# Side-chain preferences of a minibinder against an SCP2 domain

The starting design is an 83-residue minibinder that rests its second and third helices against an SCP2 domain-containing protein from Acidimicrobiia.

Target sequence: MAKFLSDEWMTEARAIQEEYRGKGTPPMAEARINLEITEVPTDVGDGPIAAKIDTTDGTSELDLGTFESPDASVSLEYETAKAFLVEGNPQAVMQAVMSGKVKITGDMTKILALGAGAPDATAIEVGERLRAITD

Starting design: PSFDELAREAKRKLDEAKEILKKEPFNEDAFKRVGFQIVDLLDQMFEEIAKAPEKDKARFTGIYFAAFDRMFEDLRRLLEKLQ

Folding the sequences together gives this model.
């Protein structure tokens, strides 16, 4: 098991994403989103982590790095991102938005559309796999 | 409270949040108070799905995500108003 967004975690998460590539329901919106993940524990990294989500190839892909021309950018705390992406708890993101802890620039409708709708069976299975590898 | 009781209360709160979003001027504090209640109800509904008999899980899940999608749209509208 590995800490969320550590190098070890990213290696395992990429393998899971590749295993499920092309399966399940395509994402509702095509978007390239930059994430700035703040309040990162010191045993994971030395400051904010730059991550990105790409749904333009018919799947949702999470990677480290930034897009040069994203559709939107989001800043959120490490524990909020972990709750949403790993624990399947979007209520944490909703709480963070209402508390003014989430900063969004660019096309908000693309970001919000990524969170809409019930997950299909593939998405549920991917979430279970990600939880299994995460501390 | 039962899942169905939670769902009825969530619907009432979502209807209330919708009315707050329509009114001019927009009352941000009122919306956020109701919004936090809705998120708490959604969290409790989610917990009740985990406990539910298998025969009820599909129905409860559908109701939960319908309420979730309404709240998600309300948050989109909140963010538009705060820009």
């Amino acid at each position: 098991m590995a800490k969320f967004l550590s190098d070890e975690w990213m290696t395992e998460a990429r393998a899971i994403q590749e295993e499920y590539r092309g399966k399940g329901t395509p994402p509702m919106a095509e978007a390239r989103i930059n994430l700035e993940i703040t309040e990162v524990p010191t045993d994971v990294g030395d400051g904010p982590i730059a991550a990105k989500i790409d749904t333009t190839d018919g799947t949702s892909e999470l990677d480290l790095g930034t897009f040069e021309s994203p559709d939107a950018s989001v800043s959120l705390e490490y524990e909020t991102a972990k709750a949403f992406l790993v624990e399947g708890n979007p209520q944490a993101v909703m709480q963070a938005v209402m508390s003014g802890k989430v900063k969004i620039t660019g096309d908000m409708t693309k970001i919000l559309a990524l969170g809409a709708g019930a997950p299909d069976a593939t998405a549920i299975e991917v979430g279970e796999r990600l939880r299994a590898i995460t501390d | 409270p039962s899942f169905d009781e939670l769902a009825r209360e969530a619907k009432r709160k979502l209807d209330e949040a919708k009315e707050i979003l329509k009114k001019e001027p927009f009352n941000e504090d009122a919306f956020k108070r109701v919004g936090f209640q809705i998120v708490d109800l959604l969290d409790q509904m989610f917990e009740e799905i985990a406990k539910a008999p298998e025969k009820d899980k599909a129905r409860f899940t559908g109701i939960y995500f319908a309420a979730f999608d309404r709240m998600f749209e309300d948050l989109r509208r909140l963010l538009e108003k705060l820009q």

Binder helix 2 lies along the target helix bearing Q91, M94, Q95 and M98. Helix 3 shares that surface and extends from the target's G117–P119 loop to its helical residues L112 and M108. All structures and binding effects here are calculated, and only experiments could confirm them. Each mutant carries edits to the binder and is compared with the parent sequence, the best design up to that point.

## 1. K32H

K32, in helix 2, hydrogen-bonds to the backbone of target M98. Histidine here is predicted to be damaging. The mutant has no reliable pose, though a shorter side chain may struggle to reach that backbone.

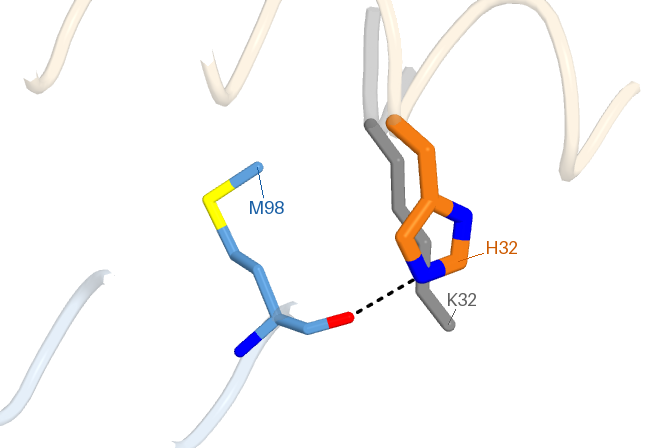
K32H beside target M98, with the old side chain in gray, the new one in orange and the target in blue. Dashes in these pictures mark polar contacts in a single prediction; the text goes by what most predictions agree on, which may be fewer bonds.

## 2. F36L

Leucine replaces a helix 2 ring that lies against target Q95 and M98. The prediction is that this is severely damaging. No dependable binding arrangement emerges, so contacts cannot explain the loss.

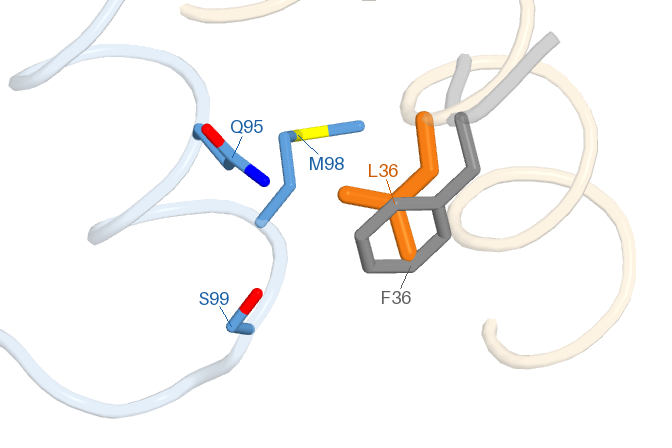
F36L with target Q95, M98 and S99.

## 3. F65Y

F65, in helix 3, covers target loop residues G117, A118 and P119. Adding a hydroxyl is predicted to be advantageous, and F65Y enters the parent sequence. Tyrosine meets the same residues, and its polar tip may better suit a loop with exposed backbone.

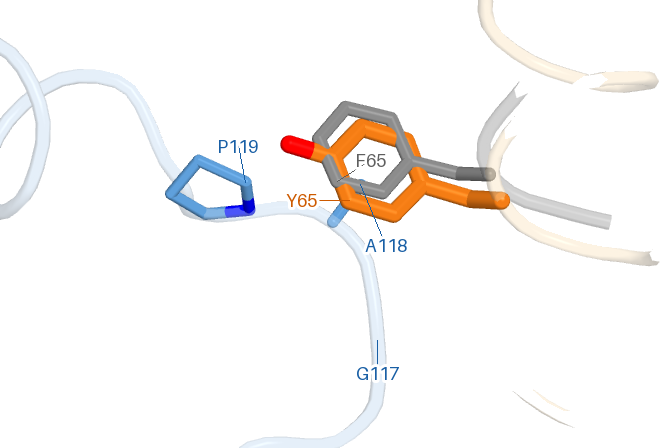
F65Y against target G117, A118 and P119.

## 4. L79W

Tryptophan replaces L79, which touches target V97, I104 and M108 from late in helix 3. The edit is predicted to be damaging. W79 keeps I104 and M108 but loses V97, while binder L42 gains target Q91. The broad ring probably fits this nonpolar patch less well than leucine.

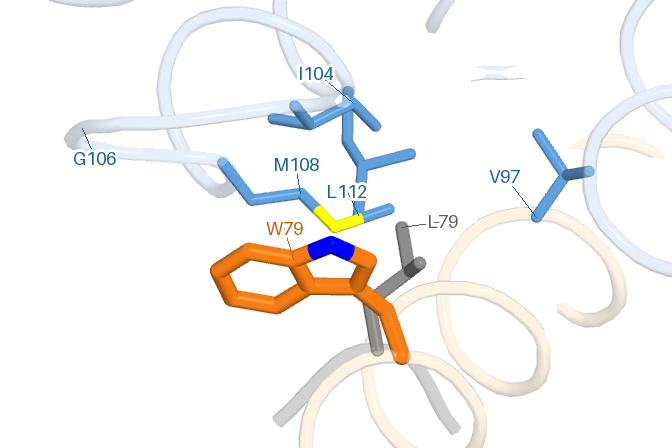
L79W among target V97, I104, M108 and L112.

## 5. Q83L

The binder's terminal glutamine, resting on target M108, becomes leucine. A strongly damaging effect is predicted. The mutant cannot be placed with certainty, and the single original partner does not account for so large a penalty.

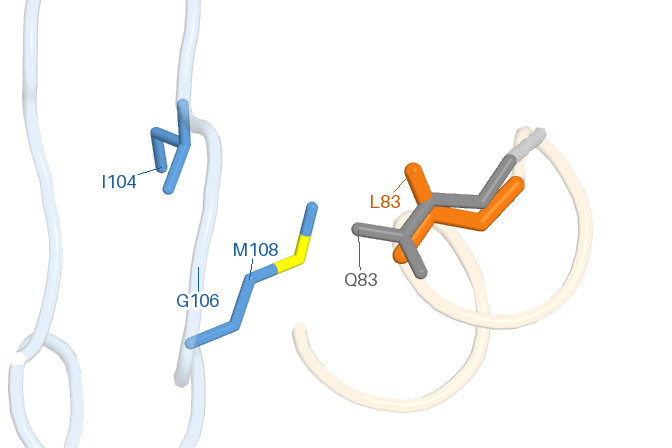
Q83L near target I104, G106 and M108.

## 6. M71Q

M71, midway along helix 3, contacts target M94 and M98. Glutamine in its place is predicted to be highly damaging. No trustworthy pose results; a polar amide is presumably a poor partner for the two methionines.

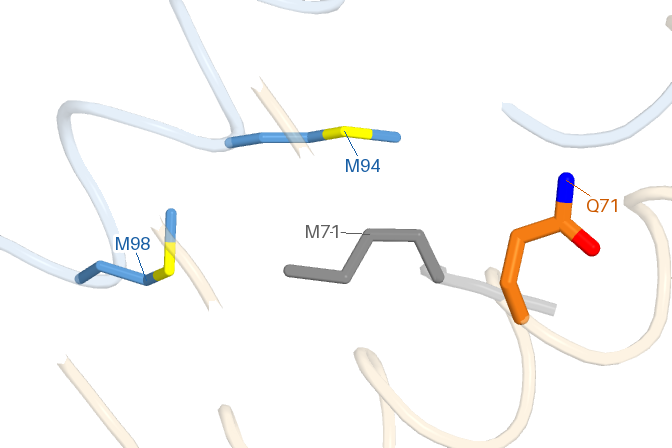
M71Q with target M94 and M98, the mutant overlaid on the earlier design's pose.

## 7. L75V and Q83G

L75V shortens a helix 3 side chain touching target M94, V97 and M98, while Q83G removes the one touching M108. Together they are predicted to be severely damaging. V75 retains only M94 and G83 has no stable partner, although binder F36 gains target S99 and binder L42 forms a backbone hydrogen bond with target Q91. Lost nonpolar packing is a plausible cause, but the edits cannot be separated.

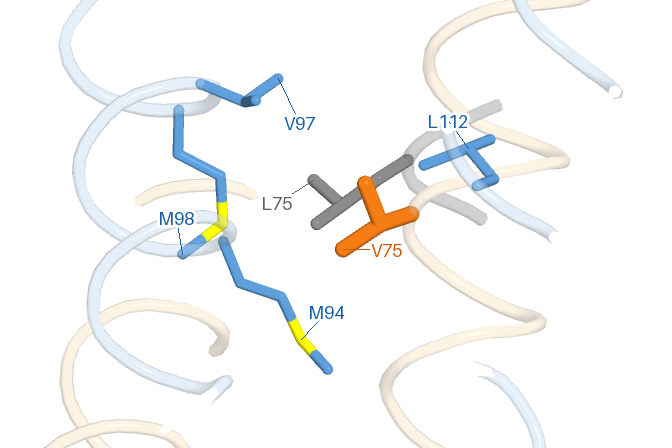
L75V with target M94, V97, M98 and L112.

## 8. G35Y and D69L

Tyrosine replaces G35 of helix 2, which only grazes target M98, and leucine replaces D69 of helix 3, which hydrogen-bonds to the backbone of target G117. This mutant is predicted to be very damaging and lacks a reliable pose. Leucine's side chain cannot form that bond and the new ring may crowd the interface, so either edit could be responsible.

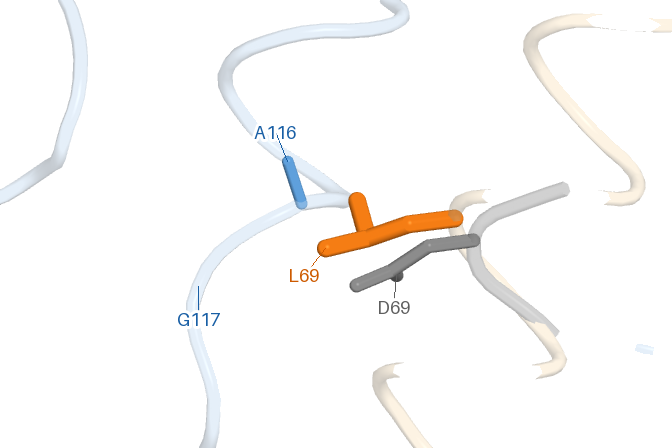
D69L beside target A116 and G117.

## 9. V39T

V39 projects from helix 2 toward target Q91, M94, Q95 and M98. Threonine is predicted to be tolerated, with no clear change, so the parent sequence keeps valine. T39 loses M98 but holds the others and hydrogen-bonds to Q95. Its similar branched shape probably preserves the fit.

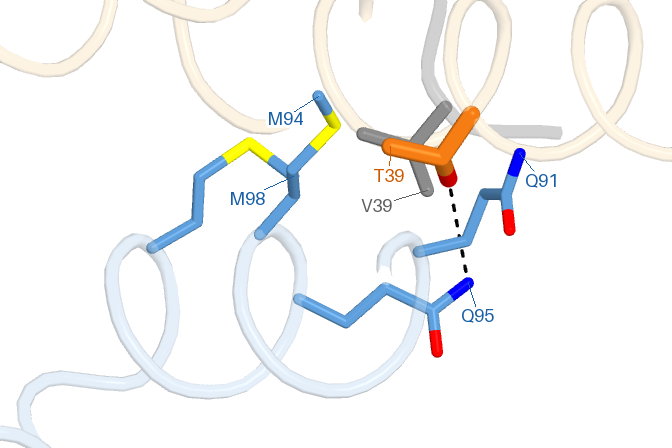
V39T among target Q91, M94, Q95 and M98.

## 10. R76V and L78Y

Both edits fall in helix 3, where R76 touches target T109 and L112 and L78 makes no persistent target contact. The pair is predicted to be advantageous, and both are carried forward. V76 meets target M108 and L112, and Y78 reaches V97. Binder E73 also gains target L112, while binder L79 loses M108. Better coverage of this nonpolar surface may explain the gain, though this mutant alone credits neither edit.

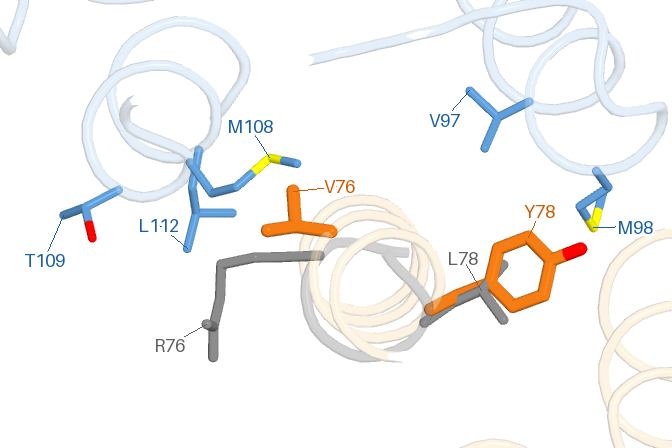
R76V and L78Y with target V97, M98, M108, T109 and L112.

## 11. K32Y and Y65I

K32, now lying against target M98, becomes tyrosine, and Y65, over target G117, A118 and P119, becomes isoleucine. The combination is predicted to be damaging. Y32 keeps M98, I65 touches target P119 and I124, and the binder shifts. Helix 2 gains contacts, but in helix 3, Y64, F68 and M71 lose their links to target Q91, M94 and M98, respectively. That trade may be unfavorable, whichever edit drives it.

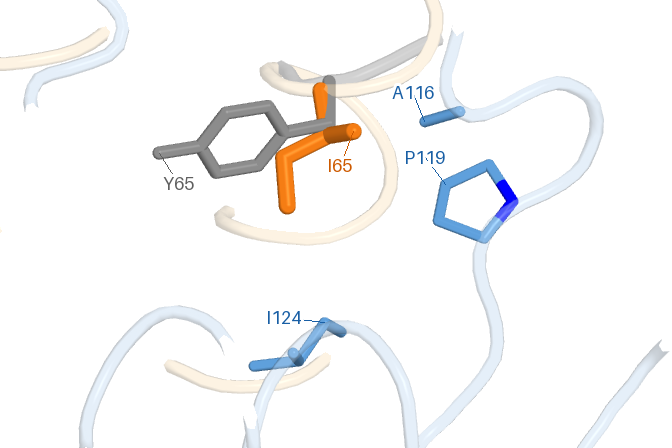
Y65I with target A116, P119 and I124, the old binder overlaid on the new pose.

## 12. V39Q

Glutamine replaces V39, which in this parent sequence touches target Q91, M94 and Q95. The predicted effect is strongly damaging. Q39 keeps only M94, and binder K32, F36 and M71 lose contacts with the same target helix, despite gains at binder D43 and Q83. Since threonine is tolerated, length or shape is a likelier problem than polarity alone.

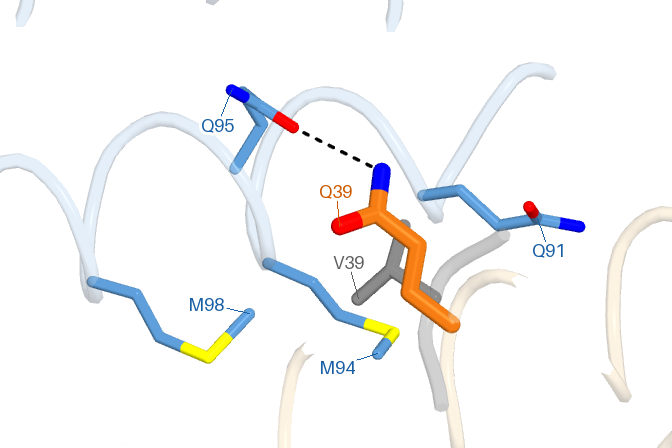
V39Q among target Q91, M94, Q95 and M98.

## 13. F68V

F68, in helix 3, sits against target P90 and M94. The smaller valine is predicted to be advantageous and joins the parent sequence. V68 keeps both partners, binder L42 reaches target Q91, and binder D43 hydrogen-bonds to it. Binder F72 exchanges target I111, L112 and G115 for P90. Less bulk may let the helices settle more closely around P90 and Q91.

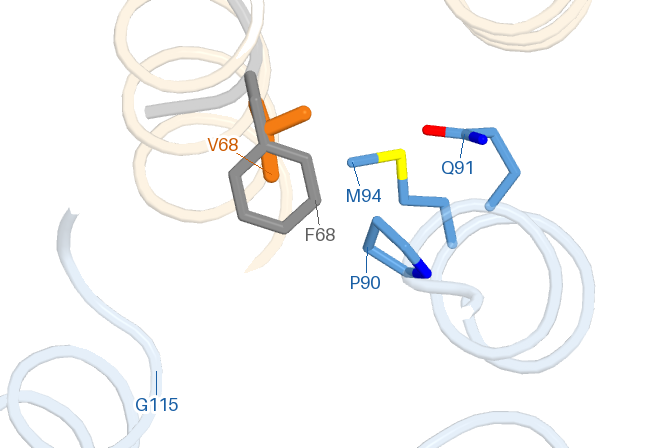
F68V with target P90, Q91, M94 and G115.

## 14. L75F

Phenylalanine replaces L75, which spans target M94, V97 and M98. This is predicted to be severely damaging. F75 loses V97, and binder L42, D43 and Y65 also lose contacts, although binder M71 gains target Q91. The rigid ring probably disturbs how the whole binder is seated.

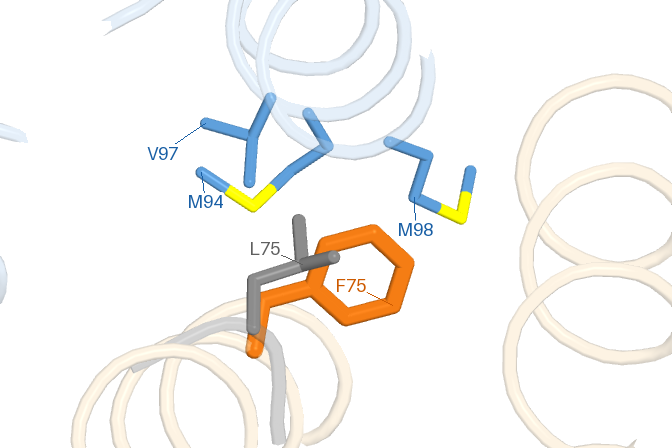
L75F against target M94, V97 and M98.

## 15. Y78L

Y78, touching target V97, returns to leucine. The reversal is predicted to be tolerated but brings no clear gain, so tyrosine stays. L78 contacts target M98, and binder K32 regains its hydrogen bond to that residue's backbone. This suggests that R76V supplies most of the benefit in mutant 10, although the parent sequence has since acquired F68V.

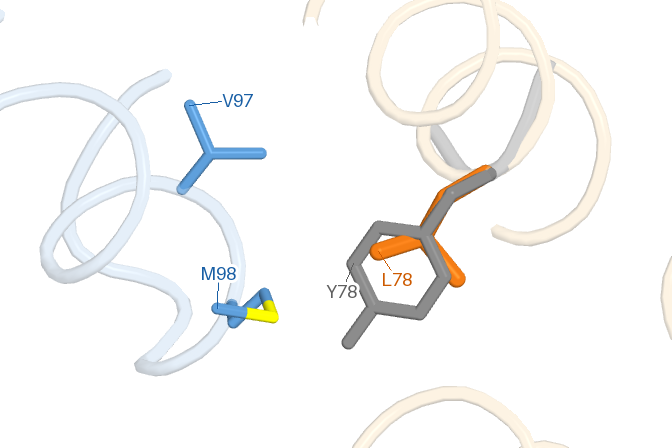
Y78L beside target V97 and M98.

## 16. Y65E

Glutamate takes the place of the ring over target G117, A118 and P119. A damaging effect is predicted. E65 loses G117, binder D69 loses target A116 and binder L75 loses target V97, while binder Q83 gains target M108. A flexible, charged side chain likely covers the loop less well than tyrosine.

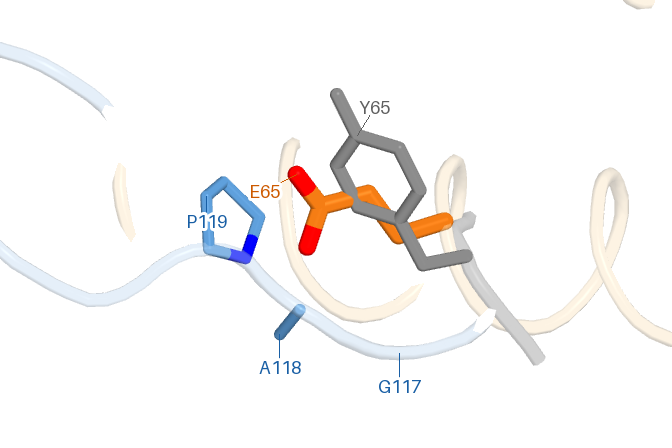
Y65E against target G117, A118 and P119.

## 17. F36A

Alanine removes the F36 ring that rests on target Q95 and M98. The edit is predicted to be tolerated, leaving matters about level, and is not retained. A36 only brushes M98. The ring thus appears dispensable here, and contacts do not explain why leucine fares so much worse in the starting design.

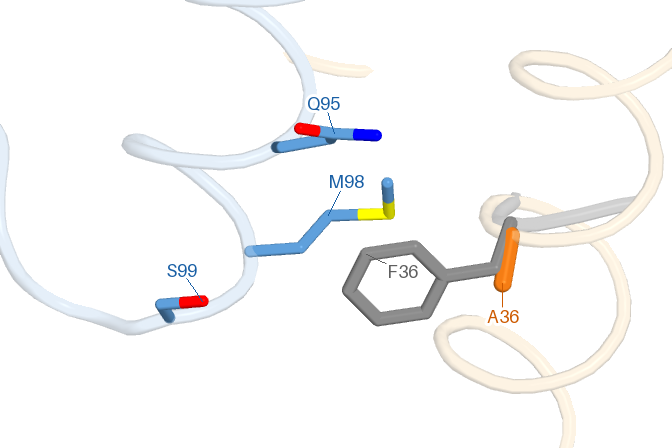
F36A with target Q95, M98 and S99.

## 18. Y65H and D69N

Both edits face the target loop, where Y65 covers G117, A118 and P119, and D69 touches A116 and hydrogen-bonds to the G117 backbone. Jointly they are predicted to be damaging. H65 loses G117 and N69 merely skims the loop without the bond, while binder F72 gains target F84. A looser hold on the loop is the likely cause, with each edit's share unknown.

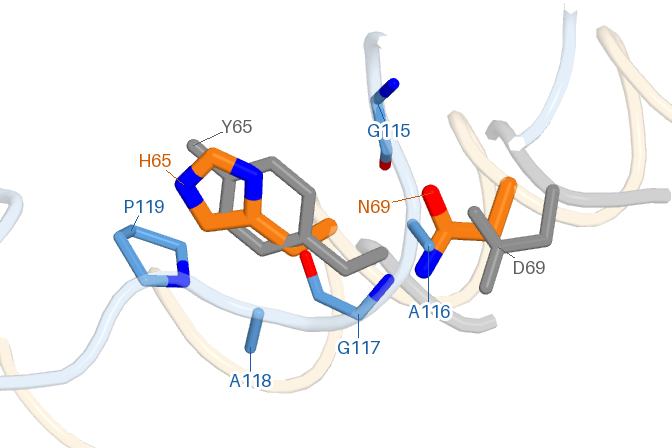
Y65H and D69N along target G115 to P119.

## 19. E80I

E80, near the end of helix 3, has only glancing contact with target M108. Isoleucine is predicted to be tolerated, with essentially no effect, and the parent sequence is unchanged. I80 is just as peripheral, which probably explains the indifference.

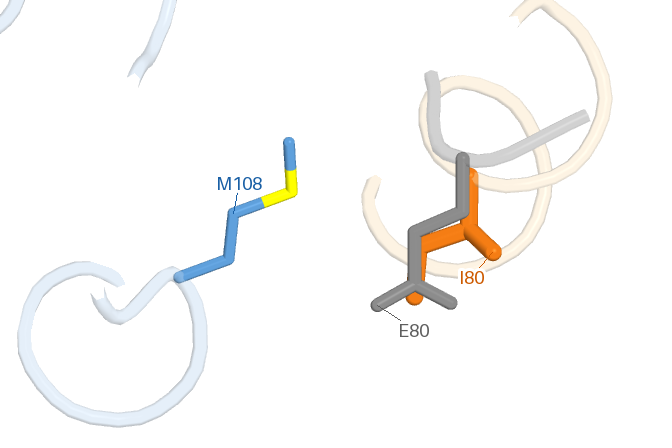
E80I near target M108.

## The final design and what the target favors

The best design is mutant 13, which carries F65Y, F68V, R76V and L78Y. It is predicted to bind far better than the starting design, with a confidently modelled interface.

Final design: PSFDELAREAKRKLDEAKEILKKEPFNEDAFKRVGFQIVDLLDQMFEEIAKAPEKDKARFTGIYYAAVDRMFEDLVRYLEKLQ

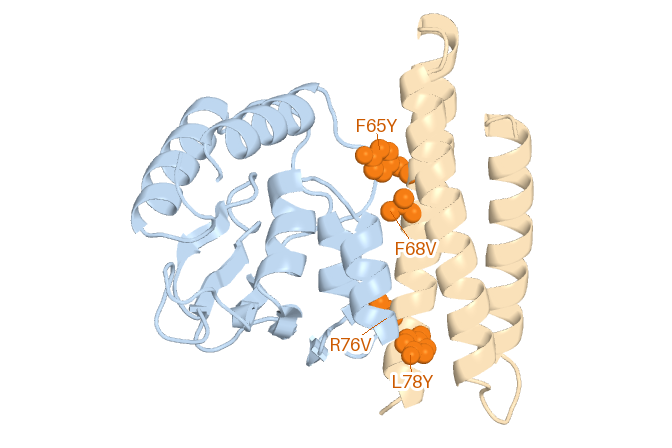
The final complex, with the target in pale blue, the binder in pale orange and side chains that differ from the start as orange spheres.

The predictions favor a nonpolar core of carefully matched size against target P90, M94, V97 and M98, supplied by binder V39, L42, V68, M71, F72 and L75. Position 39 suits a small branched residue, valine or threonine, and position 68 prefers valine to phenylalanine. Methionine is favored at 71 and leucine at 75. Glutamine at 39 or 71 and phenylalanine at 75 are best avoided. Beside this core, binder D43 and Y64 hydrogen-bond to target Q91.

At the target's A116–P119 loop, the predictions favor tyrosine at binder position 65 and a backbone-bonding aspartate at 69, although 69 is only ever edited alongside another position. Toward target M108 and L112, they favor compact aliphatic residues: valine at 76, and leucine rather than tryptophan at 79.

Binder positions 78 and 80 appear more permissive, but edge positions are not uniformly so. K32H, F36L and Q83L are all predicted to be damaging, the last two severely, even though F36A is tolerated in the final design.